# Fitting a helical minibinder to a DUF2147 protein

The binder covers a patch of β-strands and neighboring loops on a DUF2147 domain-containing protein from Pseudomonadota. Leucine, isoleucine and valine side chains share this surface with polar and charged groups, and the 68-residue minibinder lays two helices across it. Every statement about binding here comes from a prediction, and the structures too are computed rather than measured.

Target sequence: MRNAWRSVVAAALLLGLLAPAQGAEQRDLSGEYVMSGKGVGENDLAYVGTCTLKAVESLYEVSCFNSDTRHTYVGKGIRLGDRLSTVIGDLLKGDHSSVYAGEYLVVYRADADGSLKGRWVHALSGAHGEETLTPKK

Starting binder: MERERNRRRIRALVRRLIELIAYLAAYLKGGDSSESDEEADAIIKAINDAAEELIEEIDRMEEEEEEQ

Predicted starting complex, target first:
């Protein structure tokens, strides 16, 4: 009886010592964002819209609506630390289930305020620009 | 001419990143991720390294455009 009691107490103490502060360094990037961006150099036109990021298993699903083109771009993202690397393409063009149909690559860095600062490149032309995602409430 | 070389290099990095992301997505969907966590981590690191190199190339190209 007493030996069984001491074993139970020891197990409870060990469980209490194994509660590390995991995941405190990174915030889930899932959410809805206001999108604002522009091209650089030859493509200096500004644009606005919205993006939704959703963590699904080990990937992010990305859906962005560009208010100026009136098109929705969809794709996937890969996160490591504060960087999110995405590939997106126009929902109405091609097979968006394949990353090889991707139209744009966007590399974001997550800031402490929850915004994402991105650099985008159009895969076929090499045109590039900047984009900021600002969290919605 | 240097801008055109930089553009070709940027497009090559973008294609590599698209291919790596596609490979990782297919790998995670089709495999047992617990047994292959080290391989997934290596692919993720390769993506991150290529993305950093891409940003550096874009920065270099923008600096050259500003000097004109």
């Amino acid at each position: 009886m007493r030996n069984a009691w001491r074993s139970v107490v020891a197990a409870a103490l060990l469980l209490g010592l194994l509660a590390p502060a995991q995941g405190a360094e990174q915030r889930d990037l899932s959410g809805e964002y206001v999108m604002s961006g522009k091209g650089v150099g030859e493509n200096d036109l500004a644009y606005v819209g919205t993006c939704t990021l959703k963590a699904v298993e080990s990937l992010y699903e990305v859906s962005c609506f560009n208010s100026d083109t009136r098109h929705t771009y969809v794709g996937k993202g890969i996160r490591l630390g504060d960087r999110l690397s995405t590939v997106i393409g126009d929902l109405l063009k091609g097979d968006h289930s394949s990353v090889y149909a991707g139209e744009y690559l966007v590399v974001y860095r997550a800031d402490a305020d929850g915004s994402l600062k991105g650099r985008w490149v159009h895969a076929l032309s090499g045109a590039h620009g900047e984009e900021t995602l600002t969290p919605k409430k | 001419m240097e801008r055109e070389r930089n553009r070709r290099r940027i497009r090559a990095l973008v294609r590599r990143l698209i291919e790596l992301i596609a490979y990782l997505a297919a790998y995670l969907k089709g495999g047992d991720s617990s047994e292959s966590d080290e391989e997934a981590d290596a692919i993720i690191k390769a993506i991150n390294d290529a993305a950093e190199e891409l940003i550096e190339e874009i920065d270099r190209m923008e600096e050259e455009e500003e000097e004109q």

Each round makes substitutions in the working design, the best binder so far, and is compared with it.

## Outer contacts of the two helices

Round 1. What does asparagine in place of Leu24 do?

Result: Predicted binding is reduced. Leu24 rests against target Ile78, a hydrophobic partner that probably suits a polar amide poorly. The variant cannot be placed reliably on the target.

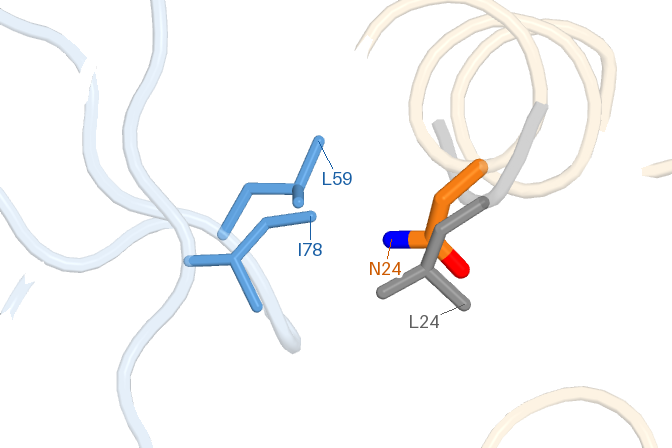
Asparagine (orange) in place of Leu24 (gray), with target Leu59 and Ile78 (blue). Each close-up shows one of several predicted models, with close polar atoms joined by dashes; the text goes by what most predictions agree on, which may be fewer bonds.

Round 2. How does tyrosine in place of Ile58 fare?

Result: The modelled interaction gets much weaker. Ile58 lies against target His128, where a large ring may not fit, though no dependable pose is available to confirm this.

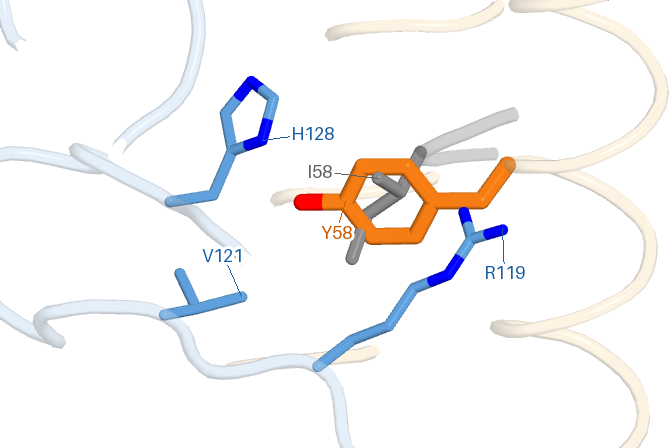
Tyrosine in place of Ile58, with target Arg119, Val121 and His128.

Round 3. What follows from threonine in place of Leu28 and leucine in place of Glu62?

Result: The pair is predicted to be strongly deleterious. Leu28 touches target Ser58 and Leu59, while Glu62 forms a salt bridge with target Arg119 that leucine cannot make. The new pose is uncertain, and either substitution could be responsible.

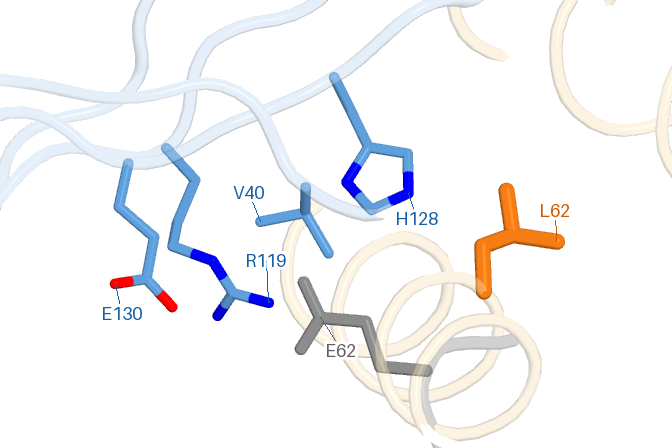
Leucine in place of Glu62, overlaid on the earlier pose, with target Val40, Arg119, His128 and Glu130.

## The strand face and target Arg83

Round 4. What does alanine in place of Val14 do?

Result: Predicted binding is improved. Valine contacts target Leu105, Val121 and Ala123, whereas alanine keeps only Ala123. Binder Ala22 loses target Val99, but Arg11 gains target Leu124 and Ile58 gains target Val121, suggesting that a smaller side chain lets the helices settle more comfortably. Ala14 enters the working design.

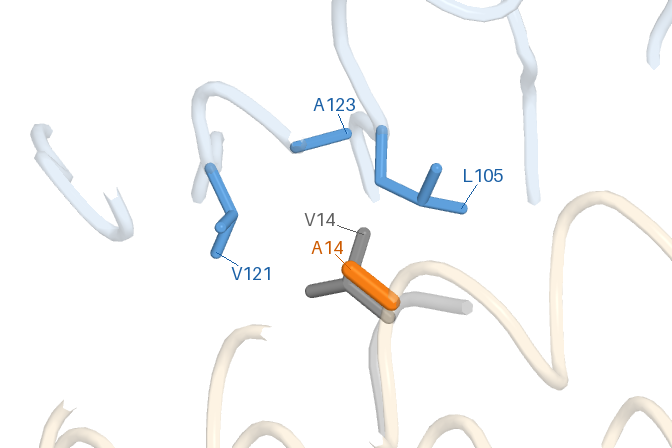
Alanine in place of Val14, with target Leu105, Val121 and Ala123.

Round 5. What about isoleucine in place of Asn48?

Result: Predicted binding is sharply reduced. Asn48 sits against target Leu80 and hydrogen-bonds to target Arg83 through both backbone and side chain. Isoleucine lacks the side-chain amide, which may explain why no reliable pose emerges.

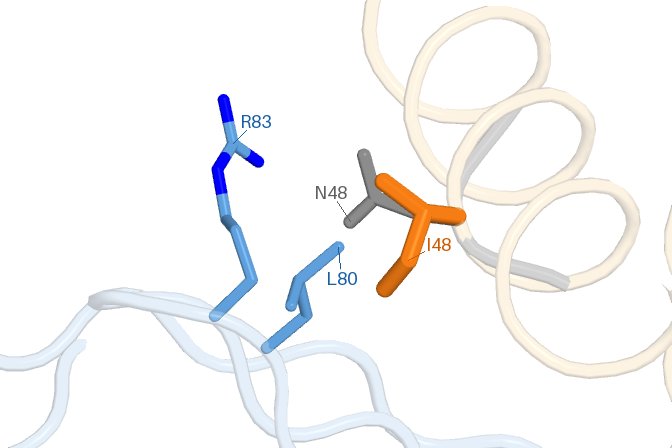
Isoleucine in place of Asn48, with target Leu80 and Arg83.

Round 6. How do valine in place of Ala14 and lysine in place of Asn48 fare?

Result: The modelled interaction gets far weaker, and its geometry is uncertain. Valine undoes the earlier substitution beside target Ala123, leaving Lys48 as the only difference from the starting binder. Lysine plausibly trades a hydrogen bond to target Arg83 for charge repulsion.

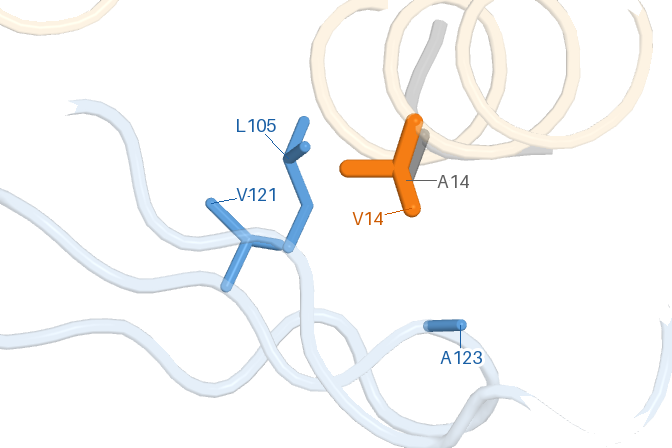
Valine in place of Ala14, with target Leu105, Val121 and Ala123.

Round 7. What is the effect of methionine in place of Leu54?

Result: It is predicted to be deleterious. Methionine keeps leucine's contact with target Val121 and adds target Leu105, but binder Arg11 and Ile58 lose the contacts gained in round 4. The longer side chain may reach farther at its neighbors' expense.

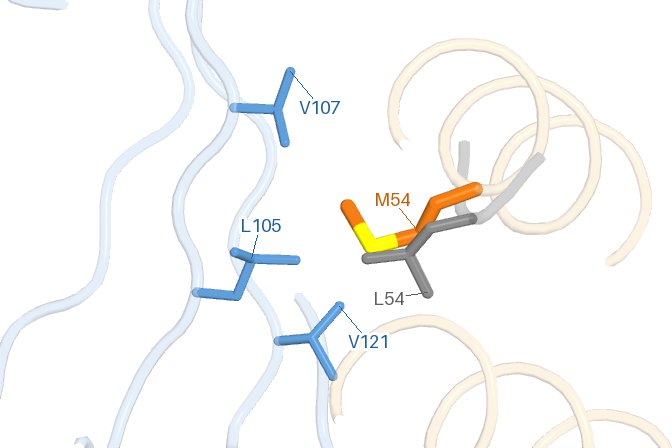
Methionine in place of Leu54, with target Leu105, Val107 and Val121.

Round 8. What happens with tyrosine in place of Ala14 and serine in place of Ile47?

Result: Predicted binding is greatly reduced. Tyrosine reaches beyond target Ala123 to hydrogen-bond with the backbone of target Gly102, Glu103 and Tyr104. Serine, however, only grazes target Ile78, which Ile47 covers, and binder Leu28 loses target Leu59. The new hydrogen bonds apparently cannot offset the disturbed packing.

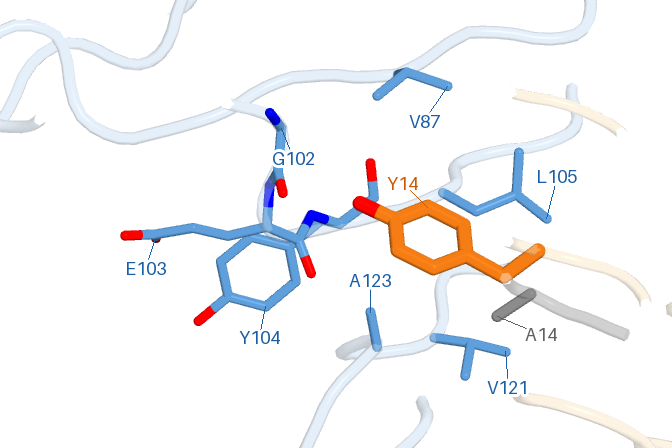
Tyrosine in place of Ala14, with target Gly102, Glu103, Tyr104, Leu105 and Ala123.

## Around target Arg119 and the Ser125 loop

Round 9. What do lysine in place of Arg11 and phenylalanine in place of Ile55 do?

Result: The modelled interaction gets weaker. Lysine, like arginine, touches target Ser125, and it hydrogen-bonds to the backbone of target Leu124. Phenylalanine keeps target Val107 and Arg119 and adds Val121. Meanwhile, binder Ile58 loses target Val121 and Glu62 loses its salt bridge, possible costs that cannot be assigned to either substitution alone.

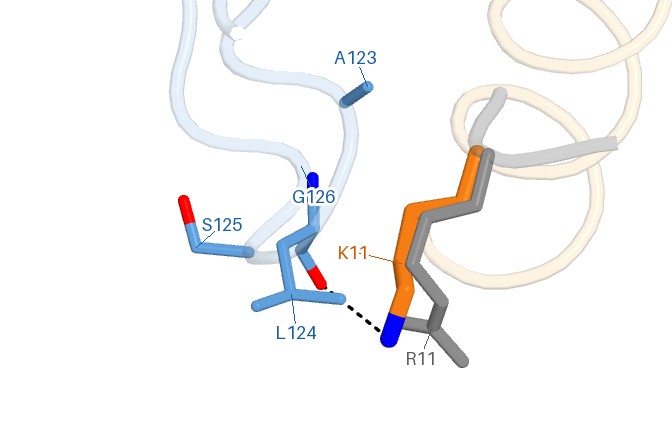
Lysine in place of Arg11, with target Leu124, Ser125 and Gly126.

Round 10. How does isoleucine in place of Glu62 fare?

Result: It is predicted to be highly deleterious. Glutamate pairs with target Arg119 and hydrogen-bonds to target His128. Isoleucine can do neither, and its contact with target Val40 seems a poor exchange.

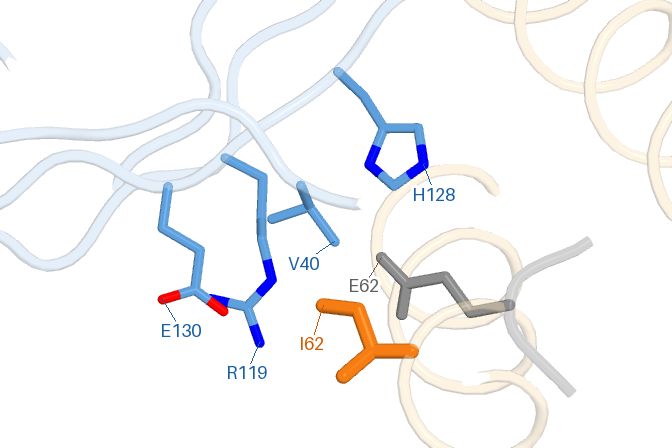
Isoleucine in place of Glu62, with target Val40, Arg119 and His128.

## Where the helices cross the strands

Round 11. What does valine in place of Ile21 do?

Result: Predicted binding is steeply reduced. Ile21 nestles against target Ile78 and Val87. Valine is only one carbon smaller but may leave this site underfilled; the variant has no trustworthy pose to inspect.

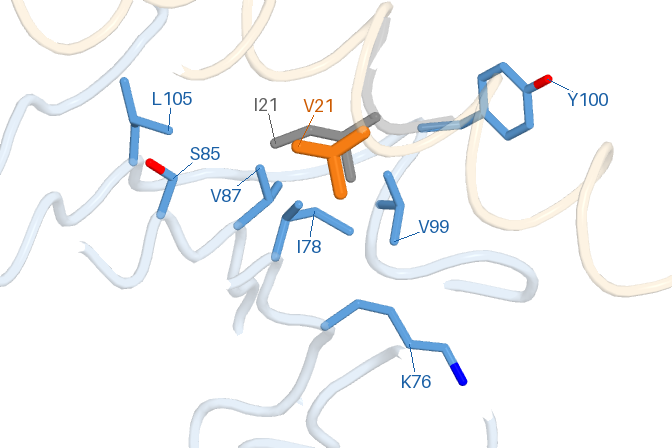
Valine in place of Ile21, with target Ile78, Ser85 and Val87.

Round 12. What about serine in place of Ile10?

Result: The modelled interaction gets weaker. Isoleucine leans on target Val121, which serine scarcely reaches, and binder Glu62 loses its hydrogen bond to target His128. Packing gained elsewhere apparently does not compensate.

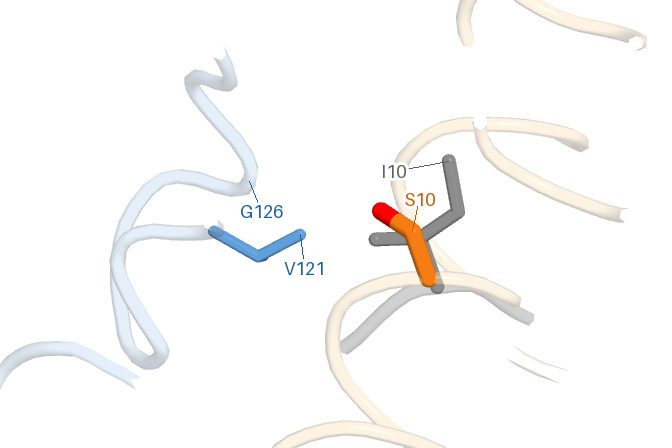
Serine in place of Ile10, with target Val121 and Gly126.

Round 13. What follows from glycine in place of Arg7 and leucine in place of Ala51?

Result: Predicted binding is reduced. Arg7 only brushes target Ser125, and glycine makes no lasting contact. Leucine retains alanine's contact with target Val107, but binder Ile44 and Ile47 both lose target Ile78. Added bulk at 51 or glycine's helix-loosening tendency could be responsible.

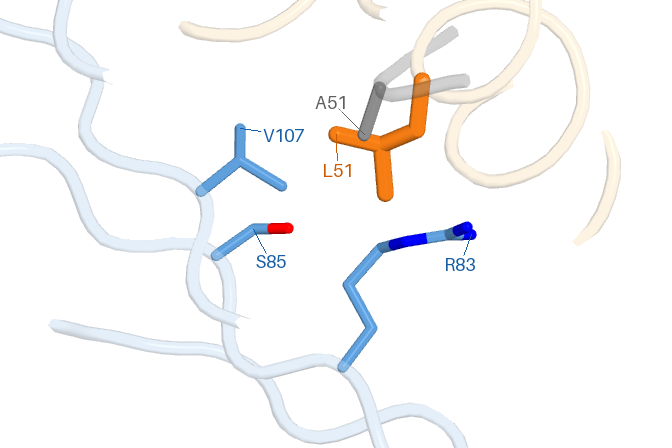
Leucine in place of Ala51, with target Arg83, Ser85 and Val107.

Round 14. How does tyrosine in place of Ala14 fare alone?

Result: It is predicted to be strongly deleterious. No reliable pose remains, suggesting that the ring crowds the space alanine occupies beside target Ala123. Tyrosine therefore carries a large predicted cost even without round 8's serine.

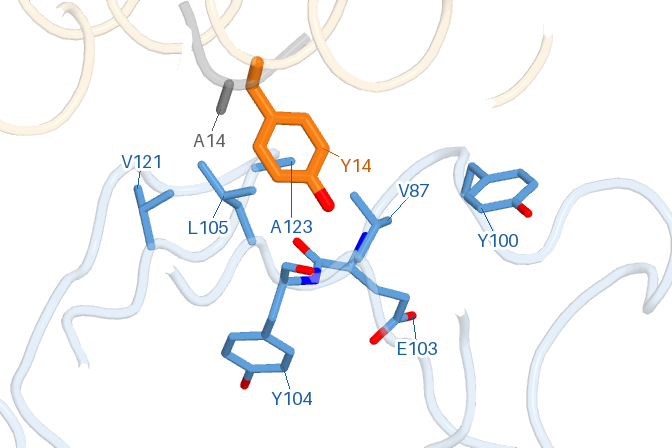
Tyrosine in place of Ala14, with target Tyr104, Leu105, Val121 and Ala123.

Round 15. And proline in place of Ala14?

Result: The modelled interaction gets much weaker. The binder's placement is uncertain, but proline lacks the backbone NH that a helix uses for hydrogen bonding and probably distorts the stretch facing target Ala123.

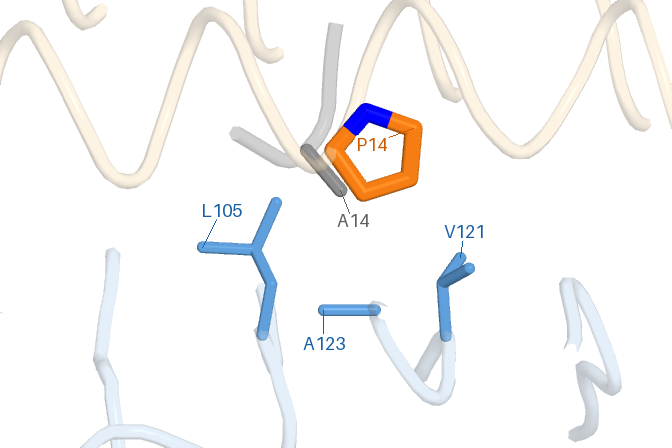
Proline in place of Ala14, with target Leu105, Val121 and Ala123.

Round 16. What does leucine in place of Ile58 do?

Result: It is predicted to be beneficial. Leucine keeps target Val121 and His128 and adds Arg119, while binder Glu62 regains target Val40. Moving the branch one carbon outward seems to match this surface better. Leu58 joins Ala14 in the working design.

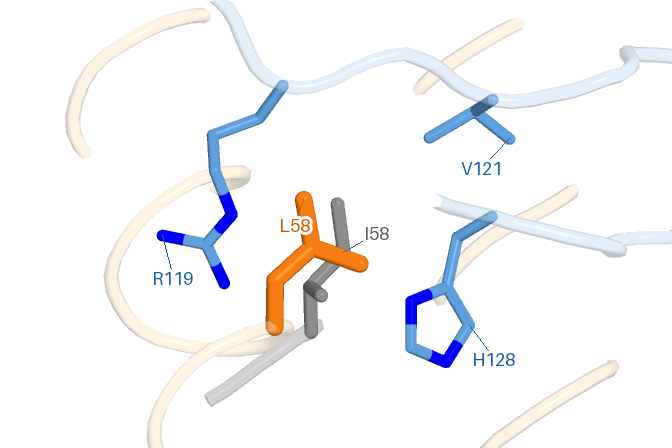
Leucine in place of Ile58, with target Arg119, Val121 and His128.

## The target's Tyr100 loop and Leu59 edge

Round 17. What happens with serine in place of Ile18 and glutamine in place of Leu28?

Result: Predicted binding is greatly reduced. Position 18 exchanges target Val87 and Tyr100 for Ala101, and position 28 trades packing against target Leu59 for a hydrogen bond to target Ser58. The binder shifts, plausibly because two hydrophobic supports disappear together.

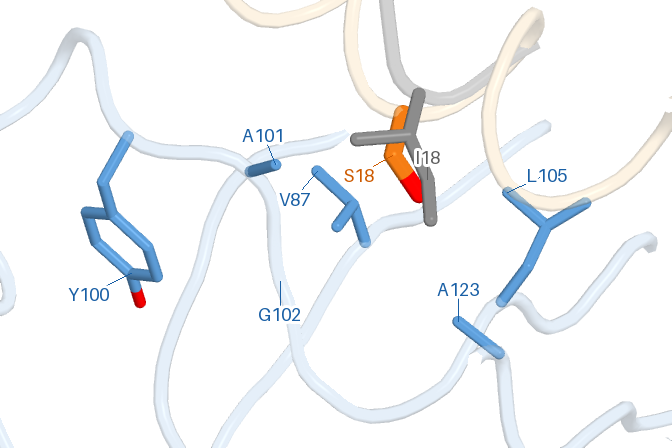
Serine in place of Ile18, with target Val87, Tyr100 and Ala101.

Round 18. What happens with glutamine in place of Ala22 and glutamate in place of Lys29?

Result: The modelled interaction gets stronger. Alanine touches target Val99 and Tyr100; glutamine keeps Tyr100 and hydrogen-bonds to its backbone. Lys29 has no steady partner, whereas glutamate forms a salt bridge with target Lys76. Binder Ala25 also gains target Leu59. Either new polar link may help, and both substitutions enter the working design.

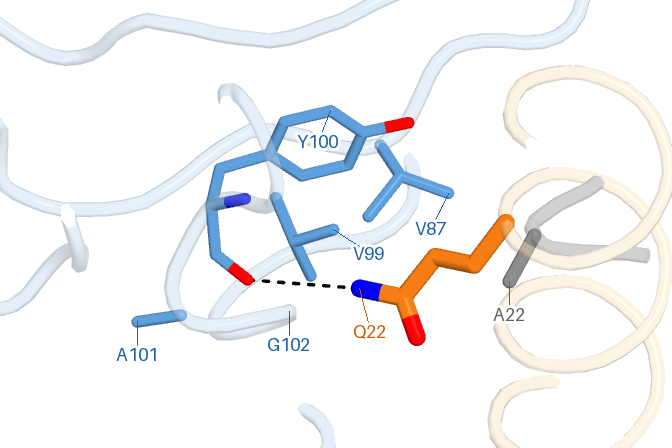
Glutamine in place of Ala22, with target Val99, Tyr100 and Ala101.

## The whole interface

The best design carries Ala14, Gln22, Glu29 and Leu58. Its interface is modelled with confidence, and predicted binding is greatly improved over the start.

Final binder: MERERNRRRIRALARRLIELIQYLAAYLEGGDSSESDEEADAIIKAINDAAEELIEELDRMEEEEEEQ

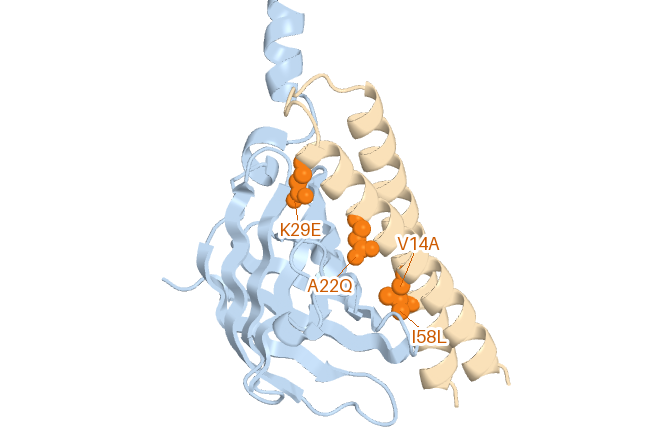
The final complex, with the target pale blue, the binder pale orange and side chains that differ from the start as orange spheres.

The predictions favor a closely fitted aliphatic face over the target's strands. Binder Ile18, Ile21, Leu24 and Ile47 cover the region around target Ile78 and Val87, and Leu28 meets target Leu59. Binder Ile10, Leu54, Ile55 and Leu58 cover target Val107, Arg119, Val121 and His128. Shape matters: isoleucine is preferred to valine at 21, leucine to methionine at 54, and leucine to isoleucine or tyrosine at 58. Position 14 does best with small, helix-friendly alanine.

Around that face, the predictions favor polar side chains with specific partners: Asn48 with target Arg83, Glu62 with target Arg119 and, tested only together, Gln22 with the target's Tyr100 backbone and Glu29 with target Lys76. They disfavor bulk or proline at 14, hydrophobic replacements at 48 or 62, and polar side chains in place of the binder's large hydrophobic contacts.